Antibody Variants Against an Acinetobacter SinR Family Protein

A surface crowded with charges poses a difficult chemical problem. Its side chains are already well solvated, and a binder must replace the water it displaces with suitably placed partners. The site considered here, on a SinR family protein from Acinetobacter, mixes acidic and basic residues across loops and helices, with a few nonpolar side chains among them.

Target sequence: MANYLISYDLIGDKDYEKLFEAIKSIANGYSRPLKSVWIIGHKGEASDIVNALSRYIDNNDKLFVTLVTKDTSWTKTLKDSTREWLKKYIWL

Starting antibody Fv: VH: QITLKESGPTLVKPTQTLTLTCTFSGFSISRRHVSYSWIRQPPGKALEWLASIWSDDDKYYNPSLKSRLTVTKDTSKNQVVLTMTNMDPVDTATYYCARRGRGFLKYWGQGTLVTVSS VL: DIQMTQSPSSLSTSVGDRVTITCRASQDINYDIAWYQQKPGKAPKLLIYDEDDLQSGVASRFSGSGSGTDFTFTISSLQPEDVATYFCQQAETFSPTFGQGTKLEIK

Co-folded model of the target and the binder:
């Protein structure tokens, strides 16, 4: 199992709540550090995540997934709960 | 330009069934990844979400009212329909249809006041 | 079920004053809060979405902020046309809930 960063550009006046619920449903633990950025635990590969989420977006939306390593950092302006999650599941 | 208009009776007797129709102009309700909501507001009170229907026909209902509510859509007429059974005077409210974008209600109809009395 | 606790319930202040309205969510809703303005006899109008994003065509004196469970809506300099009721709404779940509203008046 590895940790992945999911980032997107969602274009247009659409309801993306199903995308967000899908991210939560495929995740073995998740955090949303930024409005357009999630970090999840997942047993598959990055392409498996892209494939699982593709039905919840349109052709003009952009989705990017990459592996997250322990060499990950953030500013202190993130929410306390987000920073504690990152320390626990990304650094340790 | 996207517009929404509620239509239906403005006066309903207790125990009757209310049927409200939301007609869309400037937008096709067959578009993917969109959802539509019904919200009501009793006079002088807070907004209350009733039901939502998605373009893929998934439906979500307010749990306290679920047994009384049905939401459907008719893509050929570009309409979303709410049915609410067993109306009571406490259900007197302005009823709105709205289109959701990213979980918030960007487009609203003007609302229709439904009065429930004998 | 996510409760939205809004305060104050009413507010009376002067033109040019700074107005602050708060909402507290019963659990972490990330960035999924919106703020609406409603004038008598009218449908709600979306002002702020995704915590601090200003809806197109909305005046820049309106702003939102917050973190986790505590959210704030601000009018930097109250104008006569801002007399209305203001609501927050959470959109973290498929079952959205609203704050009870804040009635804003000019004294």
């Amino acid at each position: 199992m590895a940790n992945y960063l999911i980032s997107y550009d969602l274009i247009g006046d659409k309801d993306y709540e199903k995308l967000f619920e899908a991210i939560k449903s495929i995740a073995n633990g998740y955090s949303r550090p930024l409005k357009s950025v999630w970090i999840i635990g997942h047993k598959g590969e990055a392409s498996d995540i892209v494939n699982a989420l593709s039905r919840y977006i349109d052709n003009n939306d952009k989705l990017f997934v990459t592996l997250v390593t322990k060499d990950t950092s953030w500013t202190k302006t993130l929410k306390d709960s987000t920073r504690e999650w990152l320390k626990k599941y990304i650094w340790l | 330009q996207i517009t929404l208009k509620e239509s239906g009776p403005t006066l309903v007797k207790p125990t009757q069934t209310l049927t409200l129709t939301c007609t869309f102009s400037g937008f096709s309700i067959s578009r993917r990844h969109v959802s539509y909501s019904w919200i009501r507001q009793p006079p002088g009170k807070a907004l209350e979400w009733l039901a939502s229907i998605w373009s893929d026909d998934d439906k979500y209902y307010n749990p306290s009212l679920k047994s009384r509510l049905t939401v459907t859509k008719d893509t050929s007429k570009n309409q979303v329909v709410l049915t609410m059974t067993n109306m009571d005077p406490v259900d007197t409210a302005t009823y709105y249809c709205a289109r959701r974008g990213r979980g918030f209600l960007k487009y609203w109809g003007q609302g229709t006041l439904v009065t429930v009395s004998s | 079920d996510i409760q939205m606790t809004q305060s104050p319930s009413s507010l009376s202040t002067s033109v040019g004053d700074r107005v602050t309205i708060t909402c507290r969510a019963s659990q972490d809703i990330n960035y999924d809060i919106a703020w609406y303005q409603q004038k008598p006899g009218k449908a709600p109008k979306l002002l702020i979405y995704d915590e601090d994003d200003l809806q197109s065509g909305v005046a820049s004196r309106f702003s939102g902020s917050g973190s986790g469970t505590d959210f704030t809506f601000t009018i930097s300099s109250l104008q006569p046309e801002d007399v209305a009721t203001y609501f927050c709404q959470q959109a973290e779940t498929f079952s959205p809930t609203f704050g009870q509203g804040t009635k804003l008046e000019i004294k």

Residues are numbered sequentially along each chain, and the antibody's are labelled heavy or light. All structures and binding outcomes here are predictions, with no measurements behind them. Each trial was made from the running best and compared with it, beginning with the starting design.

Trial 1. The mutations were heavy Lys106His + light Asn30Trp + light Glu92Lys. The lysine had formed a salt bridge with target Asp13, the asparagine had touched target Arg32 and Lys79, and the glutamate had paired with target Lys24. The variant was predicted to bind far worse. It could not be placed reliably, though charge reversal opposite target Lys24 was one plausible cause.

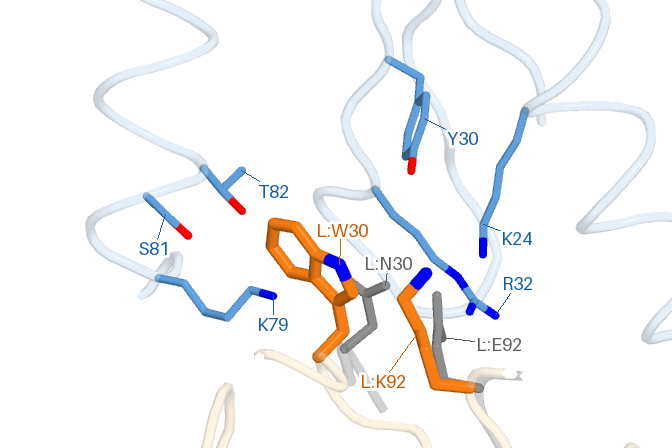
Light Asn30Trp + light Glu92Lys on the earlier design's pose, with old side chains gray, new ones orange, and target residues including Lys24, Arg32 and Lys79 blue. Dashes in these pictures mark polar contacts in a single prediction; a bond that most other predictions lack is treated as absent in the text.

Trial 2. Heavy Trp54Tyr + light Asn30Asp + light Asp32Tyr changed a ring lying against target Asp15, Glu17 and Lys18, and two neighbours of target Arg32, the aspartate being its salt-bridge partner. This was predicted to weaken binding greatly. No dependable complex emerged, so the costs of the smaller ring and the altered charges remained conjectural.

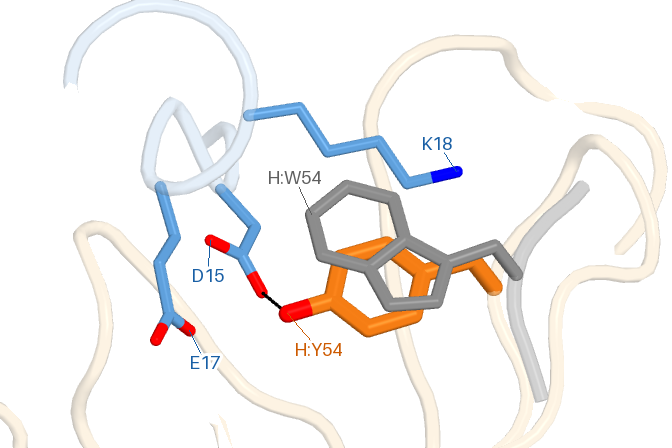
Heavy Trp54Tyr beside target Asp15, Glu17 and Lys18.

Trial 3. In heavy Arg32Lys + light Asp50Trp + light Asp52Glu, the arginine had paired with target Asp58. Both aspartates had engaged target Lys35, the first through its backbone. Predicted binding was worse, and the pose was uncertain. Two mutations preserved charge, but altered reach or the bulky tryptophan may have disturbed the fit.

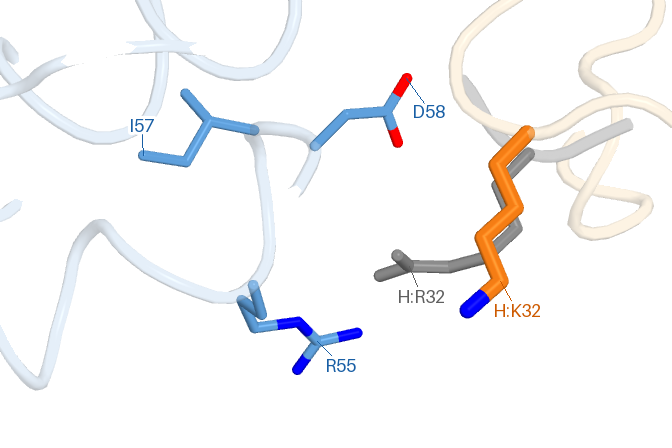
Heavy Arg32Lys near target Arg55, Ile57 and Asp58.

Trial 4. Heavy His33Trp + heavy Arg100Lys + light Asp32Met replaced a histidine nestled among target Lys14, Tyr56, Ile57 and Asp58, an arginine bridging target Asp15 and Glu17, and the acidic partner of target Arg32. The set was predicted to strengthen binding greatly and became the running best. Tryptophan occupied the same niche without the hydrogen bond to the target Ile57 backbone, lysine kept the bridge to target Glu17, and methionine reached target Phe20. That new nonpolar contact may have outweighed the lost polar ones, although no mutation was tested alone.

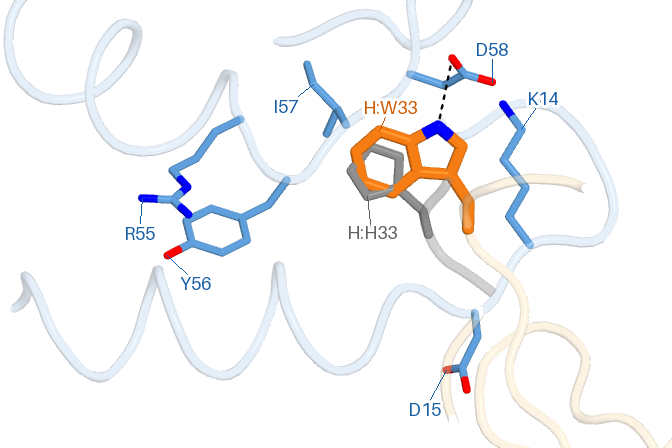
Heavy His33Trp among target Lys14, Tyr56, Ile57 and Asp58.

Trial 5. Next came heavy Trp54Glu + heavy Asp58Glu + light Asn30Arg. The tryptophan had covered target Asp15, Glu17 and Lys18, the aspartate had paired with that lysine, and the asparagine had met target Arg32 and Lys79. Binding was predicted to weaken sharply, with no trustworthy pose. Repulsion was a reasonable suspect, since heavy position 54 now brought an acid toward acids and light position 30 a base toward bases.

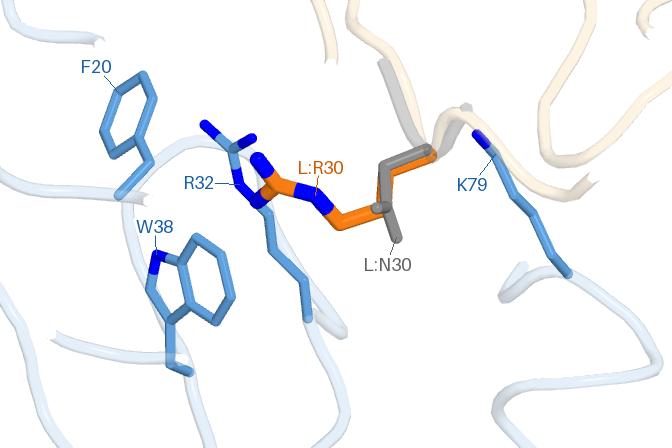
Light Asn30Arg, overlaid on the earlier design's pose, near target Phe20, Arg32 and Lys79.

Trial 6. Heavy Asp56Asn + heavy Arg99Glu + light Glu51Asp altered the salt-bridge partners of target Lys18, Asp13 and Lys79, respectively. The variant was predicted to bind much worse. Asparagine retained only a hydrogen bond to target Lys18, and neither new acid held a lasting contact. Neutralizing, reversing and shortening charged side chains together probably eroded the electrostatic match.

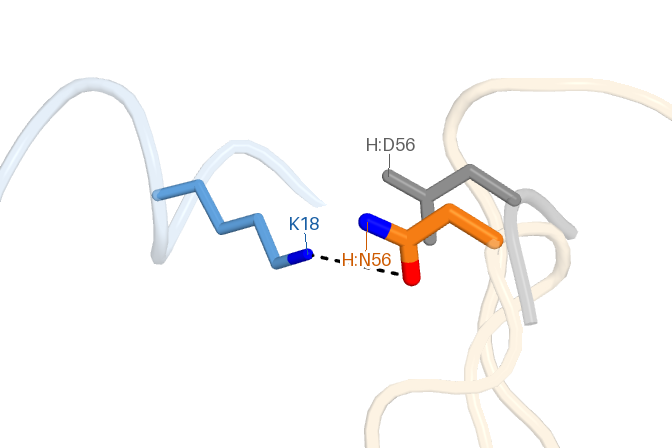
Heavy Asp56Asn beside target Lys18.

Trial 7. Heavy Trp33Gln + heavy Asp56Tyr + light Glu51Met changed the ring between target Lys14 and the target's Tyr56 to Asp58 segment, along with the acids paired with target Lys18 and Lys79. A large weakening of binding was predicted. Glutamine kept its contact with target Lys14 and its backbone bond to target Asp15 but left that segment, and both salt bridges vanished. Lost ring packing and lost charge could each have contributed.

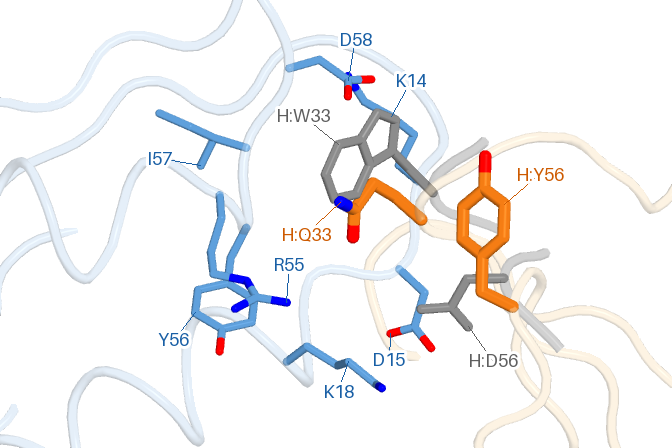
Heavy Trp33Gln + heavy Asp56Tyr with target Lys14, Lys18, Tyr56 and Asp58.

Trial 8. The mutations were heavy Lys100Asn + light Tyr31Asp + light Met32Gln. The lysine had engaged target Asp15 and Glu17, the tyrosine had lain along target Arg32 to Lys35 and against Lys79, and the methionine had touched target Phe20. They were predicted to weaken binding severely. The complex was poorly defined, perhaps because a positive charge and much nonpolar surface had been removed together.

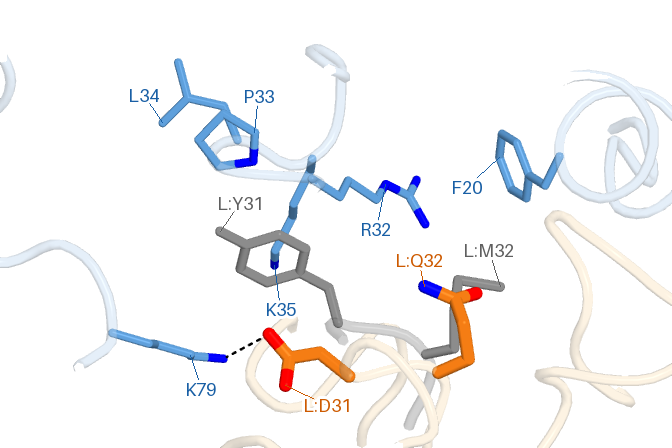
Light Tyr31Asp + light Met32Gln near target Phe20, Arg32, Leu34 and Lys35.

Trial 9. Heavy Ser35Tyr replaced a CDR-H1 serine that had hydrogen-bonded to target Asp15. This mutation alone was predicted to weaken binding greatly. No reliable pose was obtained. Tyrosine also has a hydroxyl, but carries it at the end of a rigid ring that probably could not reproduce serine's close fit.

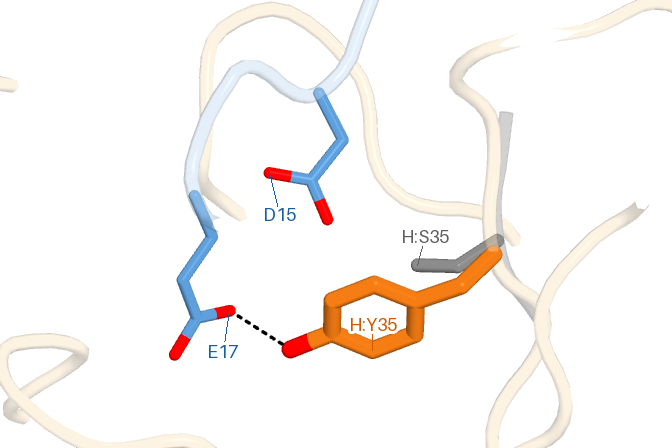
Heavy Ser35Tyr beside target Asp15 and Glu17.

Trial 10. Heavy Trp33His + heavy Val34Leu + heavy Leu105Phe changed the ring beside target Lys14 and Tyr56, a valine that only grazed target Asp15, and a leucine without persistent target contact. Predicted to bind better, this variant became the running best. Histidine regained its hydrogen bond to the target Ile57 backbone, the new leucine rested against target Lys14, and heavy Arg32 engaged target Arg55 and Asp58. CDR-H1 may have become better seated. The phenylalanine stayed off the target, so contacts could not explain any part it played.

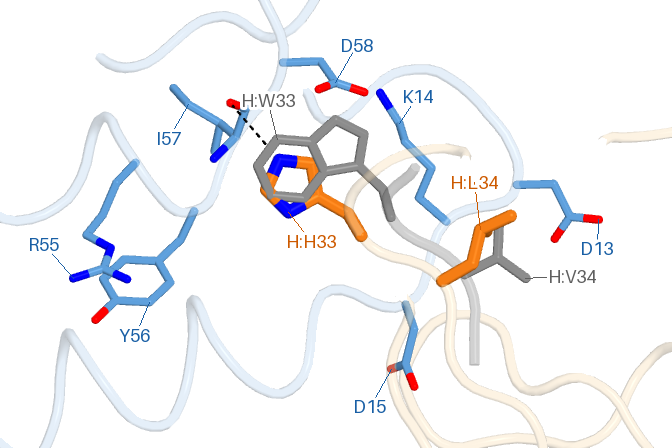
Heavy Trp33His + heavy Val34Leu with target Lys14, Asp15, Ile57 and Asp58.

Trial 11. Light Tyr31Gln + light Met32Tyr + light Asp52Trp replaced the ring along the target's Arg32 to Lys35 loop, the methionine on target Phe20, and an acid paired with target Lys35. Predicted binding was far worse. Glutamine lost hold of the loop, the new tyrosine engaged target Arg32 instead of Phe20, and tryptophan merely brushed the surface. The new contacts apparently could not repay the lost packing and charge pairing.

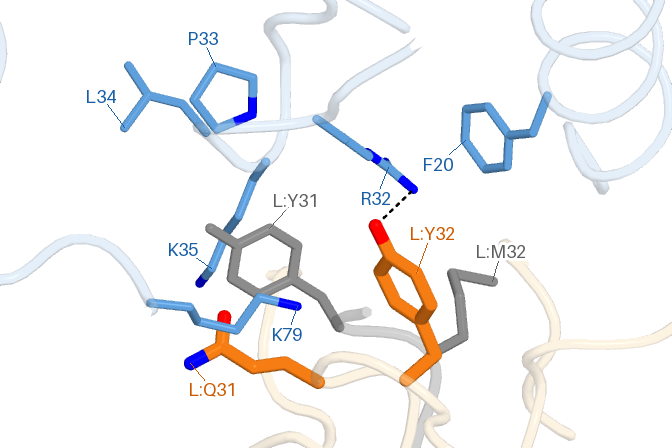
Light Tyr31Gln + light Met32Tyr near target Phe20, Arg32, Pro33 and Lys35.

Trial 12. In heavy Arg32Tyr + heavy Ser35Gly + light Asp28His, the original residues had made polar contacts with target Arg55 and Asp58, target Asp15, and target Ser81, respectively. The combination was predicted to weaken binding greatly and gave no settled pose. Loss of the arginine's charge or the serine's hydroxyl could have been responsible, as could glycine's flexibility.

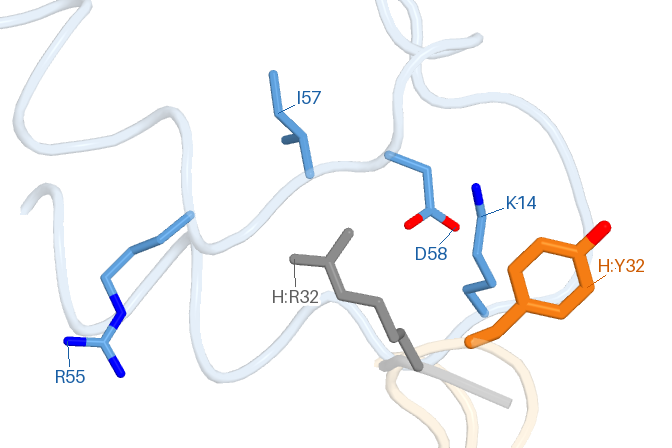
Heavy Arg32Tyr, overlaid on the earlier design's pose, near target Arg55, Ile57 and Asp58.

Trial 13. Heavy Gly101Val added a side chain in CDR-H3, where glycine had scarcely reached target Asp13 and Lys14. It was predicted to strengthen binding and was carried into the running best. Valine lay against target Asp13, and heavy Ser35 gained packing against target Asp15. The gain belonged to this one mutation, which probably filled a gap and may also have stiffened the loop.

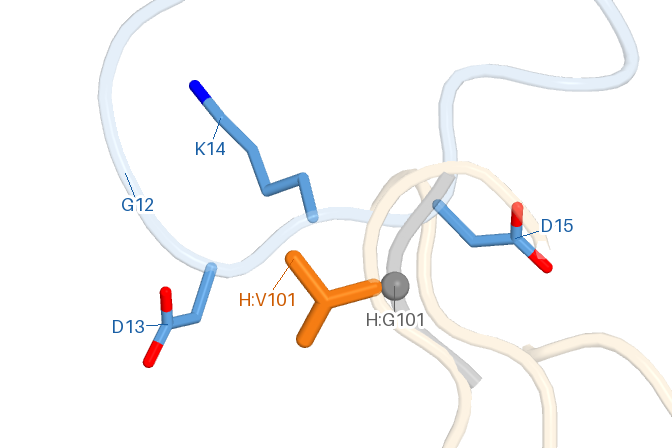
Heavy Gly101Val beside target Gly12, Asp13, Lys14 and Asp15.

Trial 14. Heavy Lys100Phe + heavy Tyr107Trp + light Tyr31Lys altered a lysine that by then bridged both target Asp15 and Glu17, a tyrosine hydrogen-bonded to target Asp13, and the ring along target Arg32 to Lys35. The variant was predicted to bind far worse. Its placement was unresolved, but removing polar partners from the acids and bringing lysine to a basic loop were both plausible penalties.

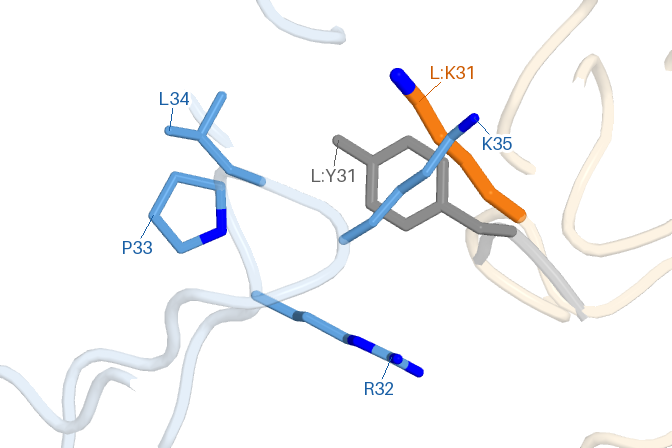
Light Tyr31Lys, overlaid on the earlier design's pose, with target Arg32, Pro33, Leu34 and Lys35.

Trial 15. Heavy Tyr60Thr shortened a CDR-H2 residue in glancing contact with target Lys18. Predicted binding was essentially unchanged, and the mutation was not kept. Threonine made no sustained contact, which suggested that the ring had contributed little at this edge of the interface.

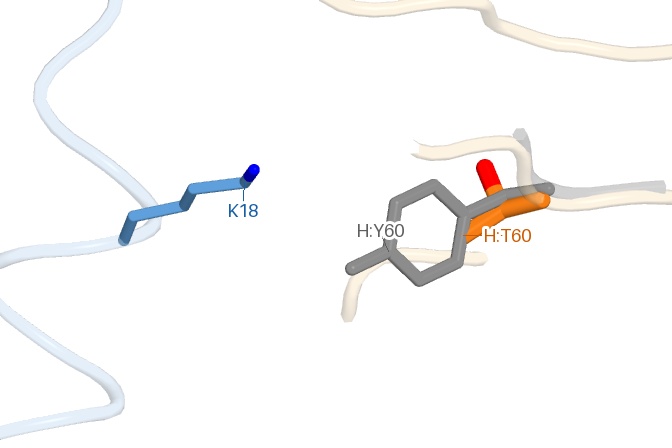
Heavy Tyr60Thr near target Lys18.

Trial 16. Heavy Ser35Arg + heavy Tyr60Asp + heavy Lys100Arg changed the serine on target Asp15, the tyrosine skirting target Lys18, and the lysine bridging target Asp15 and Glu17. The variant was predicted to bind worse. Heavy Arg35 bridged both acids, while heavy Arg100 kept only target Glu17 and heavy Trp54 lost its packing there. The arginines may have competed for the same partners, so that new salt bridges came at the expense of existing contacts.

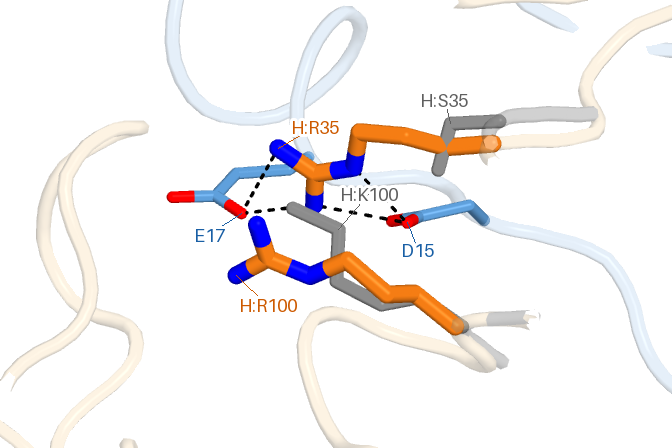
Heavy Ser35Arg + heavy Lys100Arg beside target Asp15 and Glu17.

The best design overall came from trial 13 and was predicted to bind far better than the start, with a confidently modelled interface. It carried heavy Val34Leu + heavy Arg100Lys + heavy Gly101Val + heavy Leu105Phe + light Asp32Met, with heavy position 33 back at histidine.

Final sequence: VH: QITLKESGPTLVKPTQTLTLTCTFSGFSISRRHLSYSWIRQPPGKALEWLASIWSDDDKYYNPSLKSRLTVTKDTSKNQVVLTMTNMDPVDTATYYCARKVRGFFKYWGQGTLVTVSS VL: DIQMTQSPSSLSTSVGDRVTITCRASQDINYMIAWYQQKPGKAPKLLIYDEDDLQSGVASRFSGSGSGTDFTFTISSLQPEDVATYFCQQAETFSPTFGQGTKLEIK

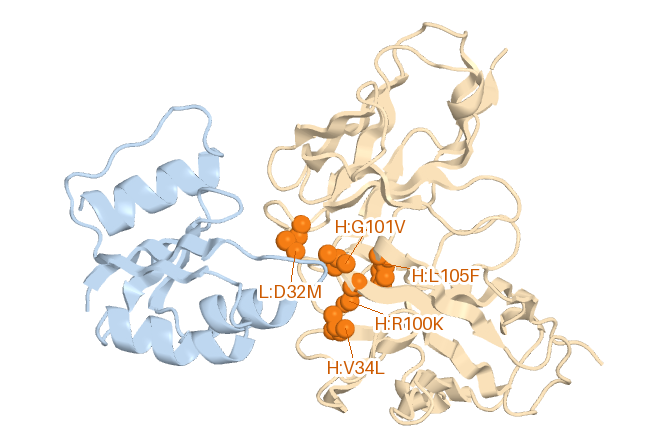
The final complex, with the target pale blue, the binder pale orange, and side chains that differ from the start shown as orange spheres.

For this target, the predictions favored matched charges supported by close nonpolar packing. Along target Asp13 to Glu17, that meant bases at heavy positions 99, 100 and 106, hydroxyls from heavy Ser35 and Tyr107, and aliphatic side chains at heavy positions 34 and 101. Heavy Arg32 and a ring at heavy position 33 held the segment ending at target Asp58, while heavy Trp54, Asp56 and Asp58 attended target Lys18. On the light chain, the favored arrangement placed Tyr31 along the target's basic loop, Met32 on target Phe20, and acids opposite target Lys24, Lys35 and Lys79.

The predictions disfavored sets that removed or reversed paired charges, stripped away contacting rings, or crowded arginines around acids that already had partners. Most of these preferences were inferred from combined mutations. The most direct evidence favored valine over glycine at heavy position 101 and serine over tyrosine at heavy position 35, and showed that heavy position 60 could do without its ring.